Scientist: How does an antibody grip a site on potato beta-expansin where exposed backbone and polar side chains, which need hydrogen-bond partners, lie among prolines and aromatic rings, which favor nonpolar cover?

The target is MAKFGQADQLRNLGRIDIYYKRVSCDHKQNIMFKVERGSNPHFLAIAIEAQNGDGDLSLVEIKHTNSNEWLHMQQMFGATWSINIYPDTQIPPFSIRLTSQNKHQVQADNVIPINWQAREIYYSNVNFSP

The starting Fv is VH: EVQLVESGGGVVQPGGSLRLSCVASGFSVSKRSVNWVRQAPGKGLEWVAFVMGYLNRKYYAESVRGRFTISRDDSKNTVFLQMDSLRPEDTAIYYCAKIRVYDEDNPNDQGLDHWGQGTLVTVSS VL: QSALTQPASVSGSPGQSITISCTGTTSDGGRYNNFSWYQQHPGKAPKAIIFDVKLASSGISNRFSGSKFGNTASLTISGLQAEDEADYYCAAYGAGGALLFGGGTKVTVL

Folding the sequences together gives this model.
Amino acid sequence: MAKFGQADQLRNLGRIDIYYKRVSCDHKQNIMFKVERGSNPHFLAIAIEAQNGDGDLSLVEIKHTNSNEWLHMQQMFGATWSINIYPDTQIPPFSIRLTSQNKHQVQADNVIPINWQAREIYYSNVNFSP
Amino acid sequence: EVQLVESGGGVVQPGGSLRLSCVASGFSVSKRSVNWVRQAPGKGLEWVAFVMGYLNRKYYAESVRGRFTISRDDSKNTVFLQMDSLRPEDTAIYYCAKIRVYDEDNPNDQGLDHWGQGTLVTVSS
Amino acid sequence: QSALTQPASVSGSPGQSITISCTGTTSDGGRYNNFSWYQQHPGKAPKAIIFDVKLASSGISNRFSGSKFGNTASLTISGLQAEDEADYYCAAYGAGGALLFGGGTKVTVL
């Protein structure tokens, strides 16, 4: 019970940014990508968690394994970003590139694996500087 | 010219088996997902299964999972639907259909762009 | 309950416009973002009309148009003609990779 409540208040409210001042965070861990339950082979939605700084992203991009092209993801709500996937041509694993409002950029290569599934959490080895 | 031609339908008793074939031309089943969609008499369309092109992954509707098996033979450019433990509610016209090709100018345009004419499966005692 | 809800029937007179709605539910935990529309005449295979909000091919009449708002997609047929009398199905990808079809709408031209 107590273990599950410890960090929720700092990250629960991307959608309510109109009512709260954002606070820079140092998570002491790497960025995580939670695949939302509505995802399927034709639609990827990810919640981006544990990012250092104020949590504001200006751009989230995805690249499939056999392309040099970075595609823009769309913000759905809060920390959740999505894109339509054409499974016959846009082949996982996927790399994710994040750009903060301060124009700092980190890149998580091949972080969404070839066998990715809804509700799975994928851990990167990167984060923004605090 | 893209074409899909279904065959293998017929009349079978409950508990029986049938194997449907979908012969494709104008595209490679190793590169494009092929779907099976069925339509019971007087009813709407129901998705049954698909096999991914490149990754060859297979997905099934819950109503057929464990009873039906989708597969493909790339050398014959053919997708199969093995239907086992058939029930009267599996009675339908079975269509195969091809997924739309990616178009970066229209990245939200997904769906089934080419359909066969269907093959009838009747499960009755 | 179907995850995609369509009216059972819609009718109109020649020359009028009609609209068919297709509303997704949230019961499967997803949003519906990849709507498509299919026309089916009696005894015929389905034919793609609209992918997302655009004509599926250059052979589809520009009297057909698509739109979407939230979890609702709409198919509009303007200048209704006798040959438009058919069944119309919406579809969208749902959780687990299923392509979900609506129950279908019978269009009658009066």

Colleague: It has to supply both chemistries in close quarters. All structures and outcomes here are computed, not measured. Numbering runs sequentially along each chain, and residues without a VH or VL label are the target's. Initially, VH CDR-H2 covers Pro41, Pro87 and Ile91, CDR-H3 hydrogen-bonds along Asn84 to Tyr86, and VL meets Asn40 to Phe43.

Scientist: What happens with arginine in place of VL Gly94, in CDR-L3?

Colleague: It is predicted to impair binding. The backbone hydrogen bond to Asn40 survives, but the long, charged side chain finds no partner, while VH Asn106 loses its bond to Tyr86. This spot may have little use for a side chain.

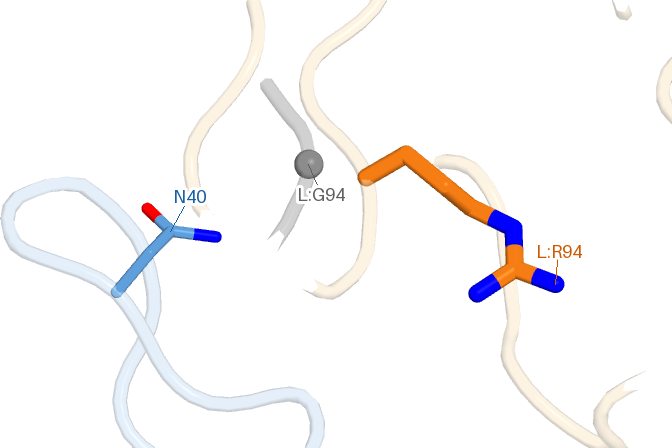
Arginine in place of VL Gly94 beside Asn40, with the old residue gray, the new one orange and the target blue. In every panel, a dashed line is a polar contact in that particular model; only those that persist from model to model count as bonds in the text.

Scientist: And tryptophan in place of VH Tyr59, with histidine in place of VH Tyr102?

Colleague: That variant underperforms in silico. Tryptophan still covers Pro41, and histidine stays against Tyr86, adding a hydrogen bond. However, VH Met52 leaves Pro41 and VL Asn33 leaves Phe43, so the new polar contacts may not repay the lost packing.

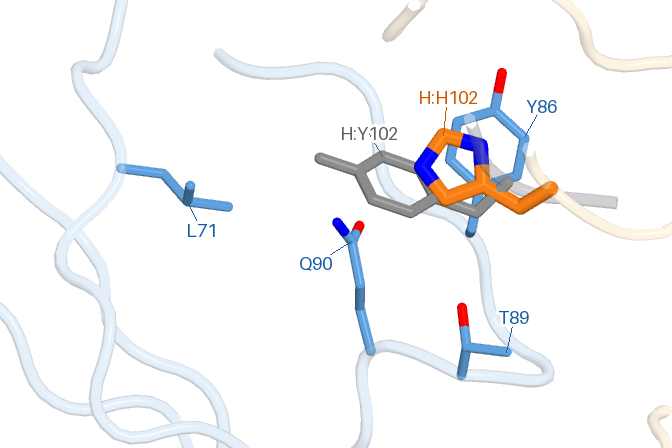
Histidine in place of VH Tyr102, with Leu71, Tyr86, Thr89 and Gln90.

Scientist: What about leucine in place of both VH Tyr59 and VL Tyr93?

Colleague: The pair is expected to hurt badly. The tyrosines lie against Pro41 and His42 respectively, and without them the model cannot place the antibody reliably. Flat aromatic faces plausibly suit those target rings better than branched chains do.

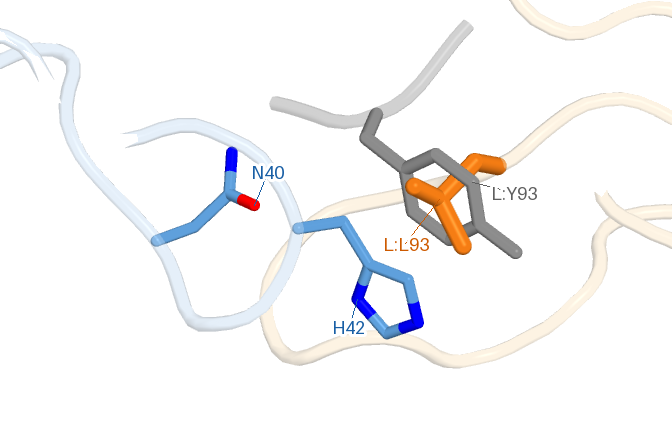
Leucine in place of VL Tyr93, with Asn40 and His42.

Scientist: Suppose we put lysine in place of VH Arg57 and glutamate in place of VL Ala95?

Colleague: Binding is predicted to improve, and this becomes the current lead. Lysine preserves arginine's hydrogen bond to the Ile114 backbone. Where alanine only grazes Arg37 and Ser39, glutamate forms a salt bridge with Arg119, and VH Ile99 also settles against Pro87. The charge pair is a plausible cause, though the mutations arrive together.

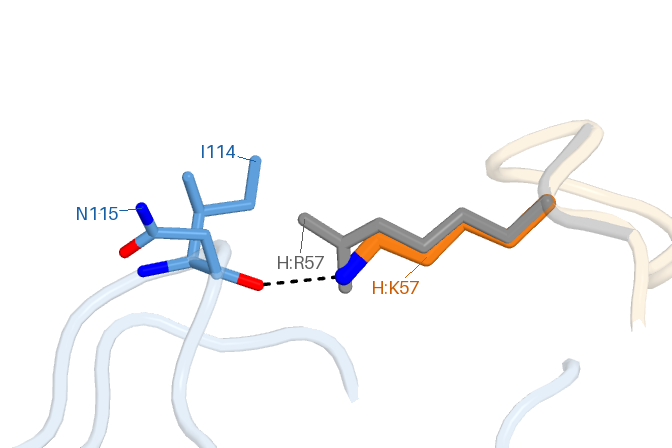
Lysine in place of VH Arg57, with Ile114 and Asn115.

Scientist: How does valine in place of VH Tyr59 fare, with glutamate in place of VH Asp109?

Colleague: It is far less likely to bind than the current lead, by the model. Glutamate keeps the backbone bond to Tyr86, but valine loses Pro41, probably for lack of reach. VH Phe50 also comes off Pro41, and VL Arg31 off Met76.

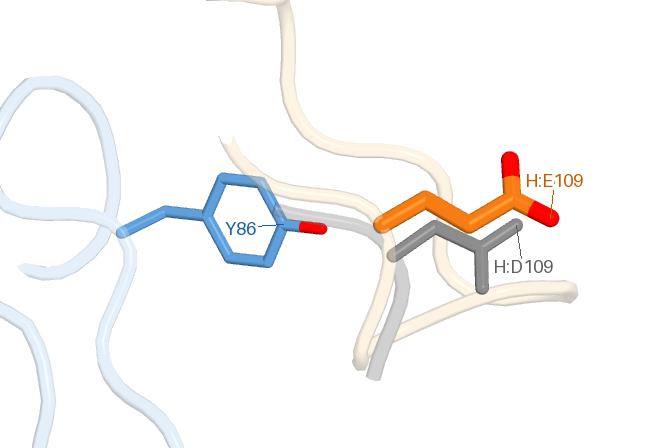
Glutamate in place of VH Asp109, beside Tyr86.

Scientist: Take proline in place of VH Asp109 and glycine in place of VL Asn33.

Colleague: Together they are expected to hurt. Proline nestles against His42 and Asn84 to Tyr86, but the backbone bond to Tyr86 disappears, consistent with proline's missing amide hydrogen. Glycine gives up Phe43, and VH Asn108 loses its bond to Asn84.

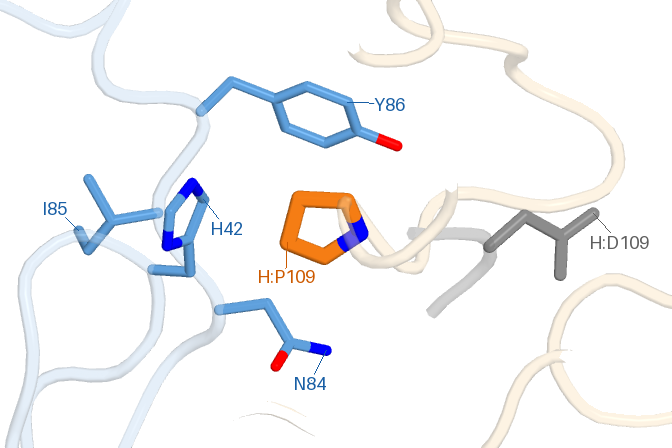
Proline in place of VH Asp109, with His42, Asn84, Ile85 and Tyr86, the old binder overlaid on the new pose.

Scientist: What does phenylalanine in place of VH Gln110 do alone?

Colleague: It underperforms in silico. Glutamine hydrogen-bonds to the backbones of His42 and Ile85. The ring touches the same neighborhood but cannot make those bonds, which likely leaves buried polar groups unsatisfied.

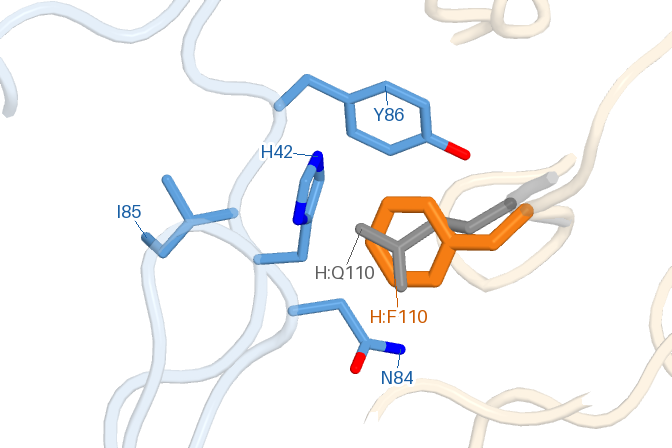
Phenylalanine in place of VH Gln110, with His42, Asn84, Ile85 and Tyr86.

Scientist: And isoleucine in place of VH Leu55, plus methionine in place of VL Asn33?

Colleague: This variant is predicted to impair binding. Leucine spans Pro92 and Ile114, whereas isoleucine, branching nearer its backbone, keeps only Ile114. Methionine fails to retain asparagine's contact with Phe43. Shape seems to matter as well as hydrophobicity.

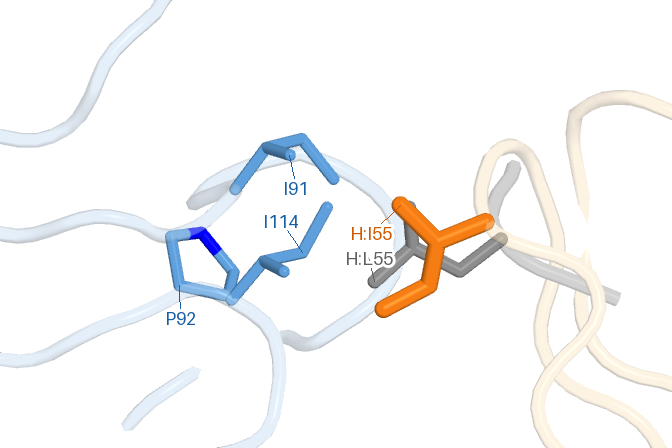
Isoleucine in place of VH Leu55, with Ile91, Pro92 and Ile114.

Scientist: What comes of methionine in place of VH Tyr54 and serine in place of VL Gly94?

Colleague: By the model, binding becomes less likely. Methionine still meets Ile91, but serine loses glycine's backbone bond to Asn40, and VH Phe50 slips off Pro41. As with arginine, a side chain there may disturb the loop, though methionine could share the cost.

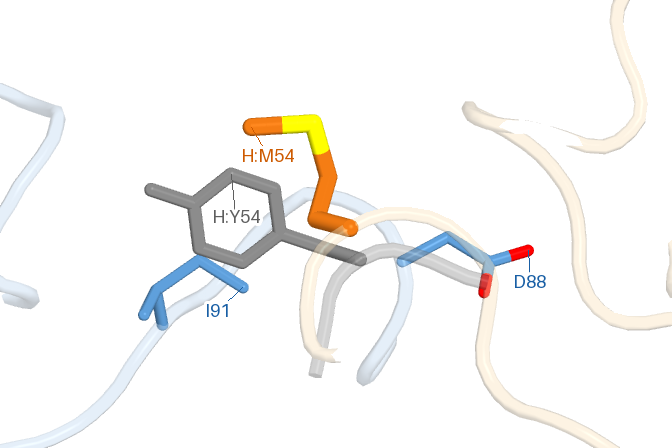
Methionine in place of VH Tyr54, with Asp88 and Ile91.

Scientist: Consider glycine in place of VH Asn108, with tryptophan in place of VL Asp28.

Colleague: The combination is expected to hurt. Tryptophan trades Arg37 for Glu36, Gly38, Met76 and Phe77, while glycine exchanges the hydrogen bond to Asn84 for a backbone bond to Tyr86. The broader coverage apparently cannot offset losing those polar partners.

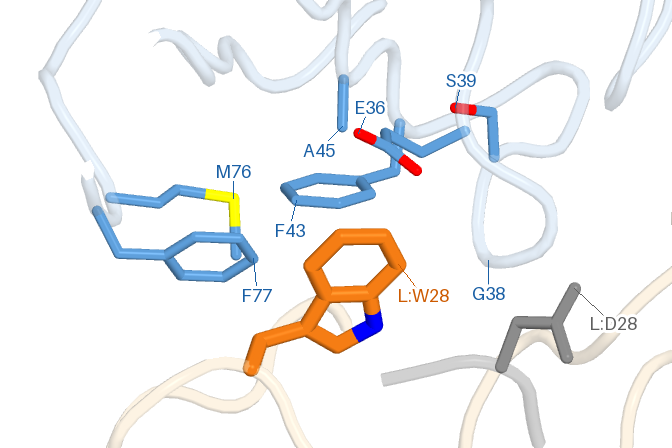
Tryptophan in place of VL Asp28, with target residues including Glu36, Gly38, Met76 and Phe77, the old binder overlaid on the new pose.

Scientist: How about phenylalanine in place of VL Tyr93 and isoleucine in place of VL Glu95?

Colleague: In silico, that underperforms the current lead. Phenylalanine maintains the contact with His42, but isoleucine forfeits the Arg119 salt bridge and merely brushes Arg37 and Gly38. The missing charge is a reasonable suspect, although the tyrosine hydroxyl goes too.

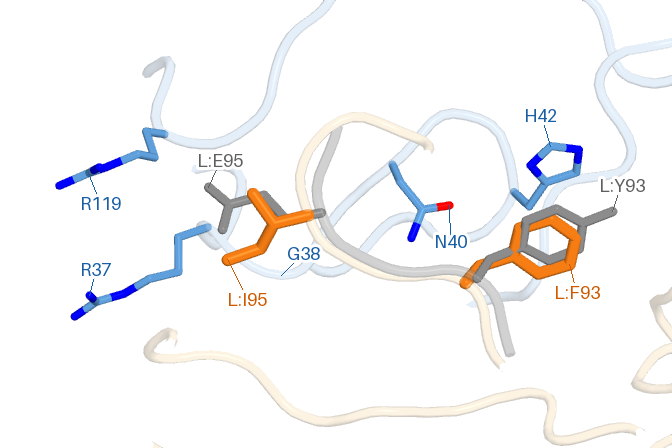
Phenylalanine in place of VL Tyr93 and isoleucine in place of VL Glu95, with Arg37, Gly38, Asn40, His42 and Arg119.

Scientist: And arginine in place of VH Tyr102, with threonine in place of VL Asp28?

Colleague: They are predicted to impair binding. Arginine still lies along Tyr86, but threonine drops the contact with Arg37. A repulsion between VH Glu104 and Glu69 eases, so perhaps losing the aromatic ring or the acid near Arg37 outweighs that relief.

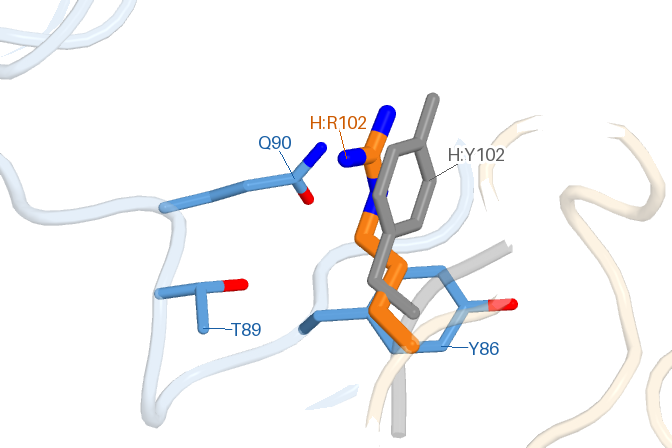
Arginine in place of VH Tyr102, with Tyr86, Thr89 and Gln90.

Scientist: What of valine in place of VH Tyr59, with leucine in place of VL Tyr93?

Colleague: The model makes this variant much less likely to bind. It finds no dependable arrangement of the complex once the rings covering Pro41 and His42 are gone, echoing the double leucine.

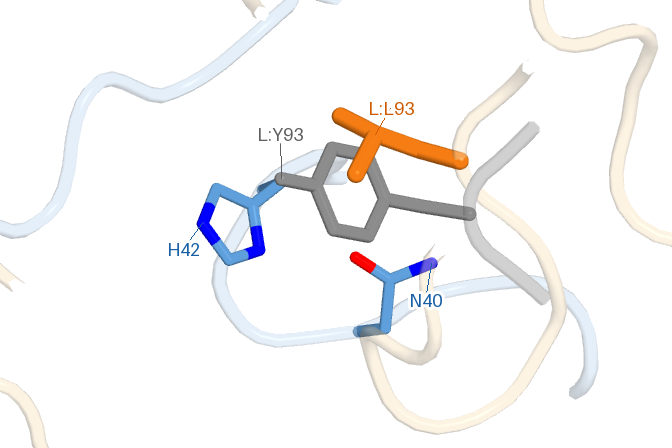
Leucine in place of VL Tyr93, near Asn40 and His42.

Scientist: What does glutamate in place of VH Ile99 do, in CDR-H3?

Colleague: It outperforms the current lead in silico and takes over. Isoleucine rests against Pro87 and Asp88, whereas glutamate lies against His42 and hydrogen-bonds to it. A carboxylate suits histidine's ring NH, and that gain appears to outweigh the like charge of nearby Asp88.

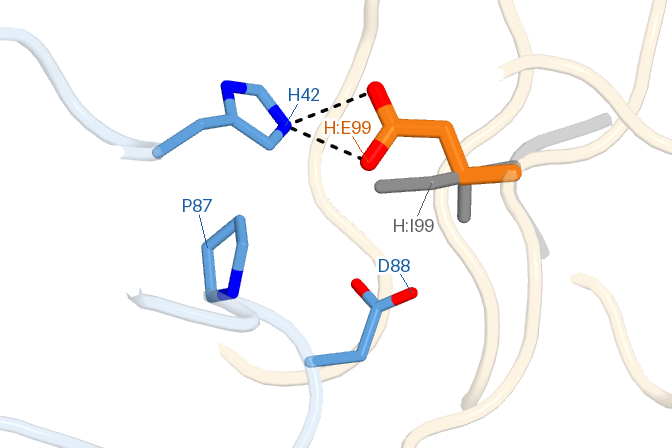
Glutamate in place of VH Ile99, with His42, Pro87 and Asp88.

Scientist: Suppose we put lysine in place of VH Gly53 and isoleucine in place of VL Arg31?

Colleague: Predicted binding is about unchanged, so the current lead stays. Isoleucine adds Gly38 and Phe43 to arginine's Met76 contact, and VH Tyr54 packs more widely. But lysine loses glycine's backbone bond to Asp88, and VH Lys57 releases Ile114. Gains and losses may cancel.

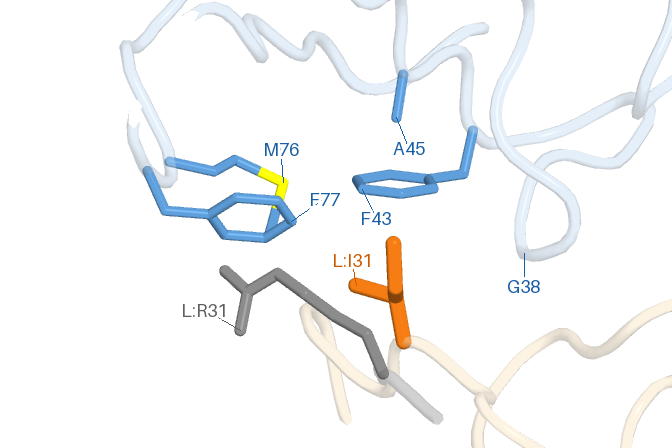
Isoleucine in place of VL Arg31, with Gly38, Phe43, Ala45, Met76 and Phe77.

Scientist: And methionine in place of VL Tyr93, with arginine in place of VL Gly97?

Colleague: That is expected to hurt severely. Methionine still touches His42, and arginine only skims Asn40, as glycine does. The contacts don't explain so large a drop, though it again accompanies the loss of this aromatic ring.

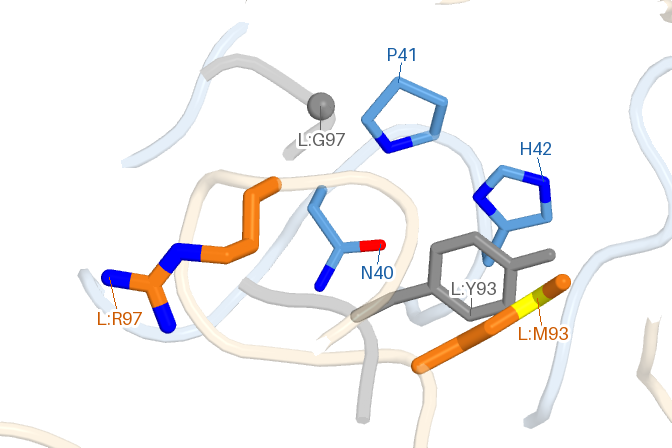
Methionine in place of VL Tyr93 and arginine in place of VL Gly97, with Asn40, Pro41 and His42.

Scientist: What about phenylalanine in place of VH Asn106 and leucine in place of VL Arg31?

Colleague: This variant is predicted to improve binding and becomes the current lead. Phenylalanine, like asparagine, hardly reaches Tyr86, while leucine keeps Met76 and adds Phe43. A nonpolar side chain plausibly suits that greasy patch, as isoleucine's contacts suggest, but neither mutation is assessed alone.

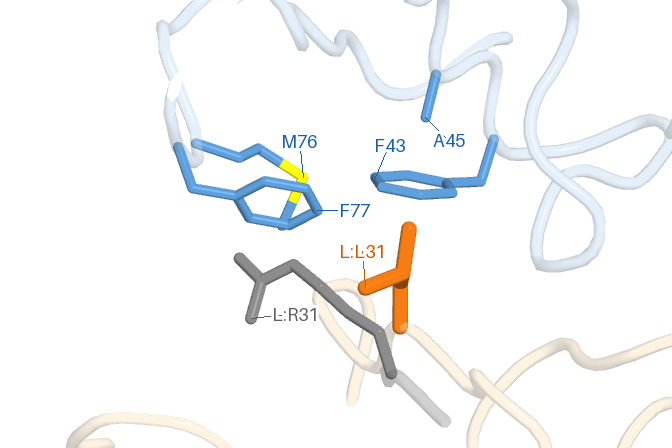
Leucine in place of VL Arg31, with Phe43, Ala45, Met76 and Phe77.

Scientist: Which design comes out best overall?

Colleague: That one, carrying VH Lys57, Glu99 and Phe106 with VL Leu31 and Glu95. It far outperforms the start in silico, with a confidently modelled interface, although the Arg119 salt bridge and the bond to Ile114 are not among its main contacts.

Its sequence is VH: EVQLVESGGGVVQPGGSLRLSCVASGFSVSKRSVNWVRQAPGKGLEWVAFVMGYLNKKYYAESVRGRFTISRDDSKNTVFLQMDSLRPEDTAIYYCAKERVYDEDFPNDQGLDHWGQGTLVTVSS VL: QSALTQPASVSGSPGQSITISCTGTTSDGGLYNNFSWYQQHPGKAPKAIIFDVKLASSGISNRFSGSKFGNTASLTISGLQAEDEADYYCAAYGEGGALLFGGGTKVTVL

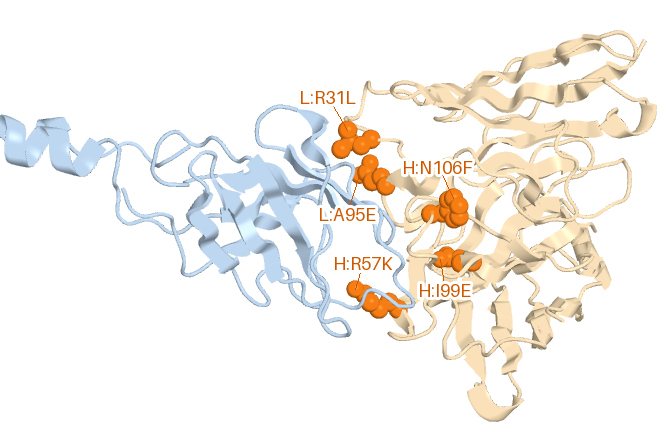
The whole final complex, with the target pale blue, the binder pale orange and side chains that differ from the start as orange spheres.

Scientist: So what does this target want from a binder?

Colleague: The predictions favor aromatic rings at VH Tyr59 and VL Tyr93 over Pro41 and His42, with polar partners close by: VH Glu99 for His42, VH Gln110 for the His42 and Ile85 backbones, and VH Asn108 for Asn84. They favor keeping the backbone bonds from VH Gly53 to Asp88, VH Asp109 to Tyr86 and VL Gly94 to Asn40. More tentatively, since the evidence comes from paired mutations, they favor VL Leu31 on Phe43 and Met76, VH Leu55 on Pro92 and Ile114, VH Tyr102 on Tyr86, and acids at VL 28 and 95.

They disfavor adding a side chain at VL 94 or exchanging the amide at VH 110 for a nonpolar ring. The steepest predicted losses all involve a nonaromatic residue at VH 59 or VL 93.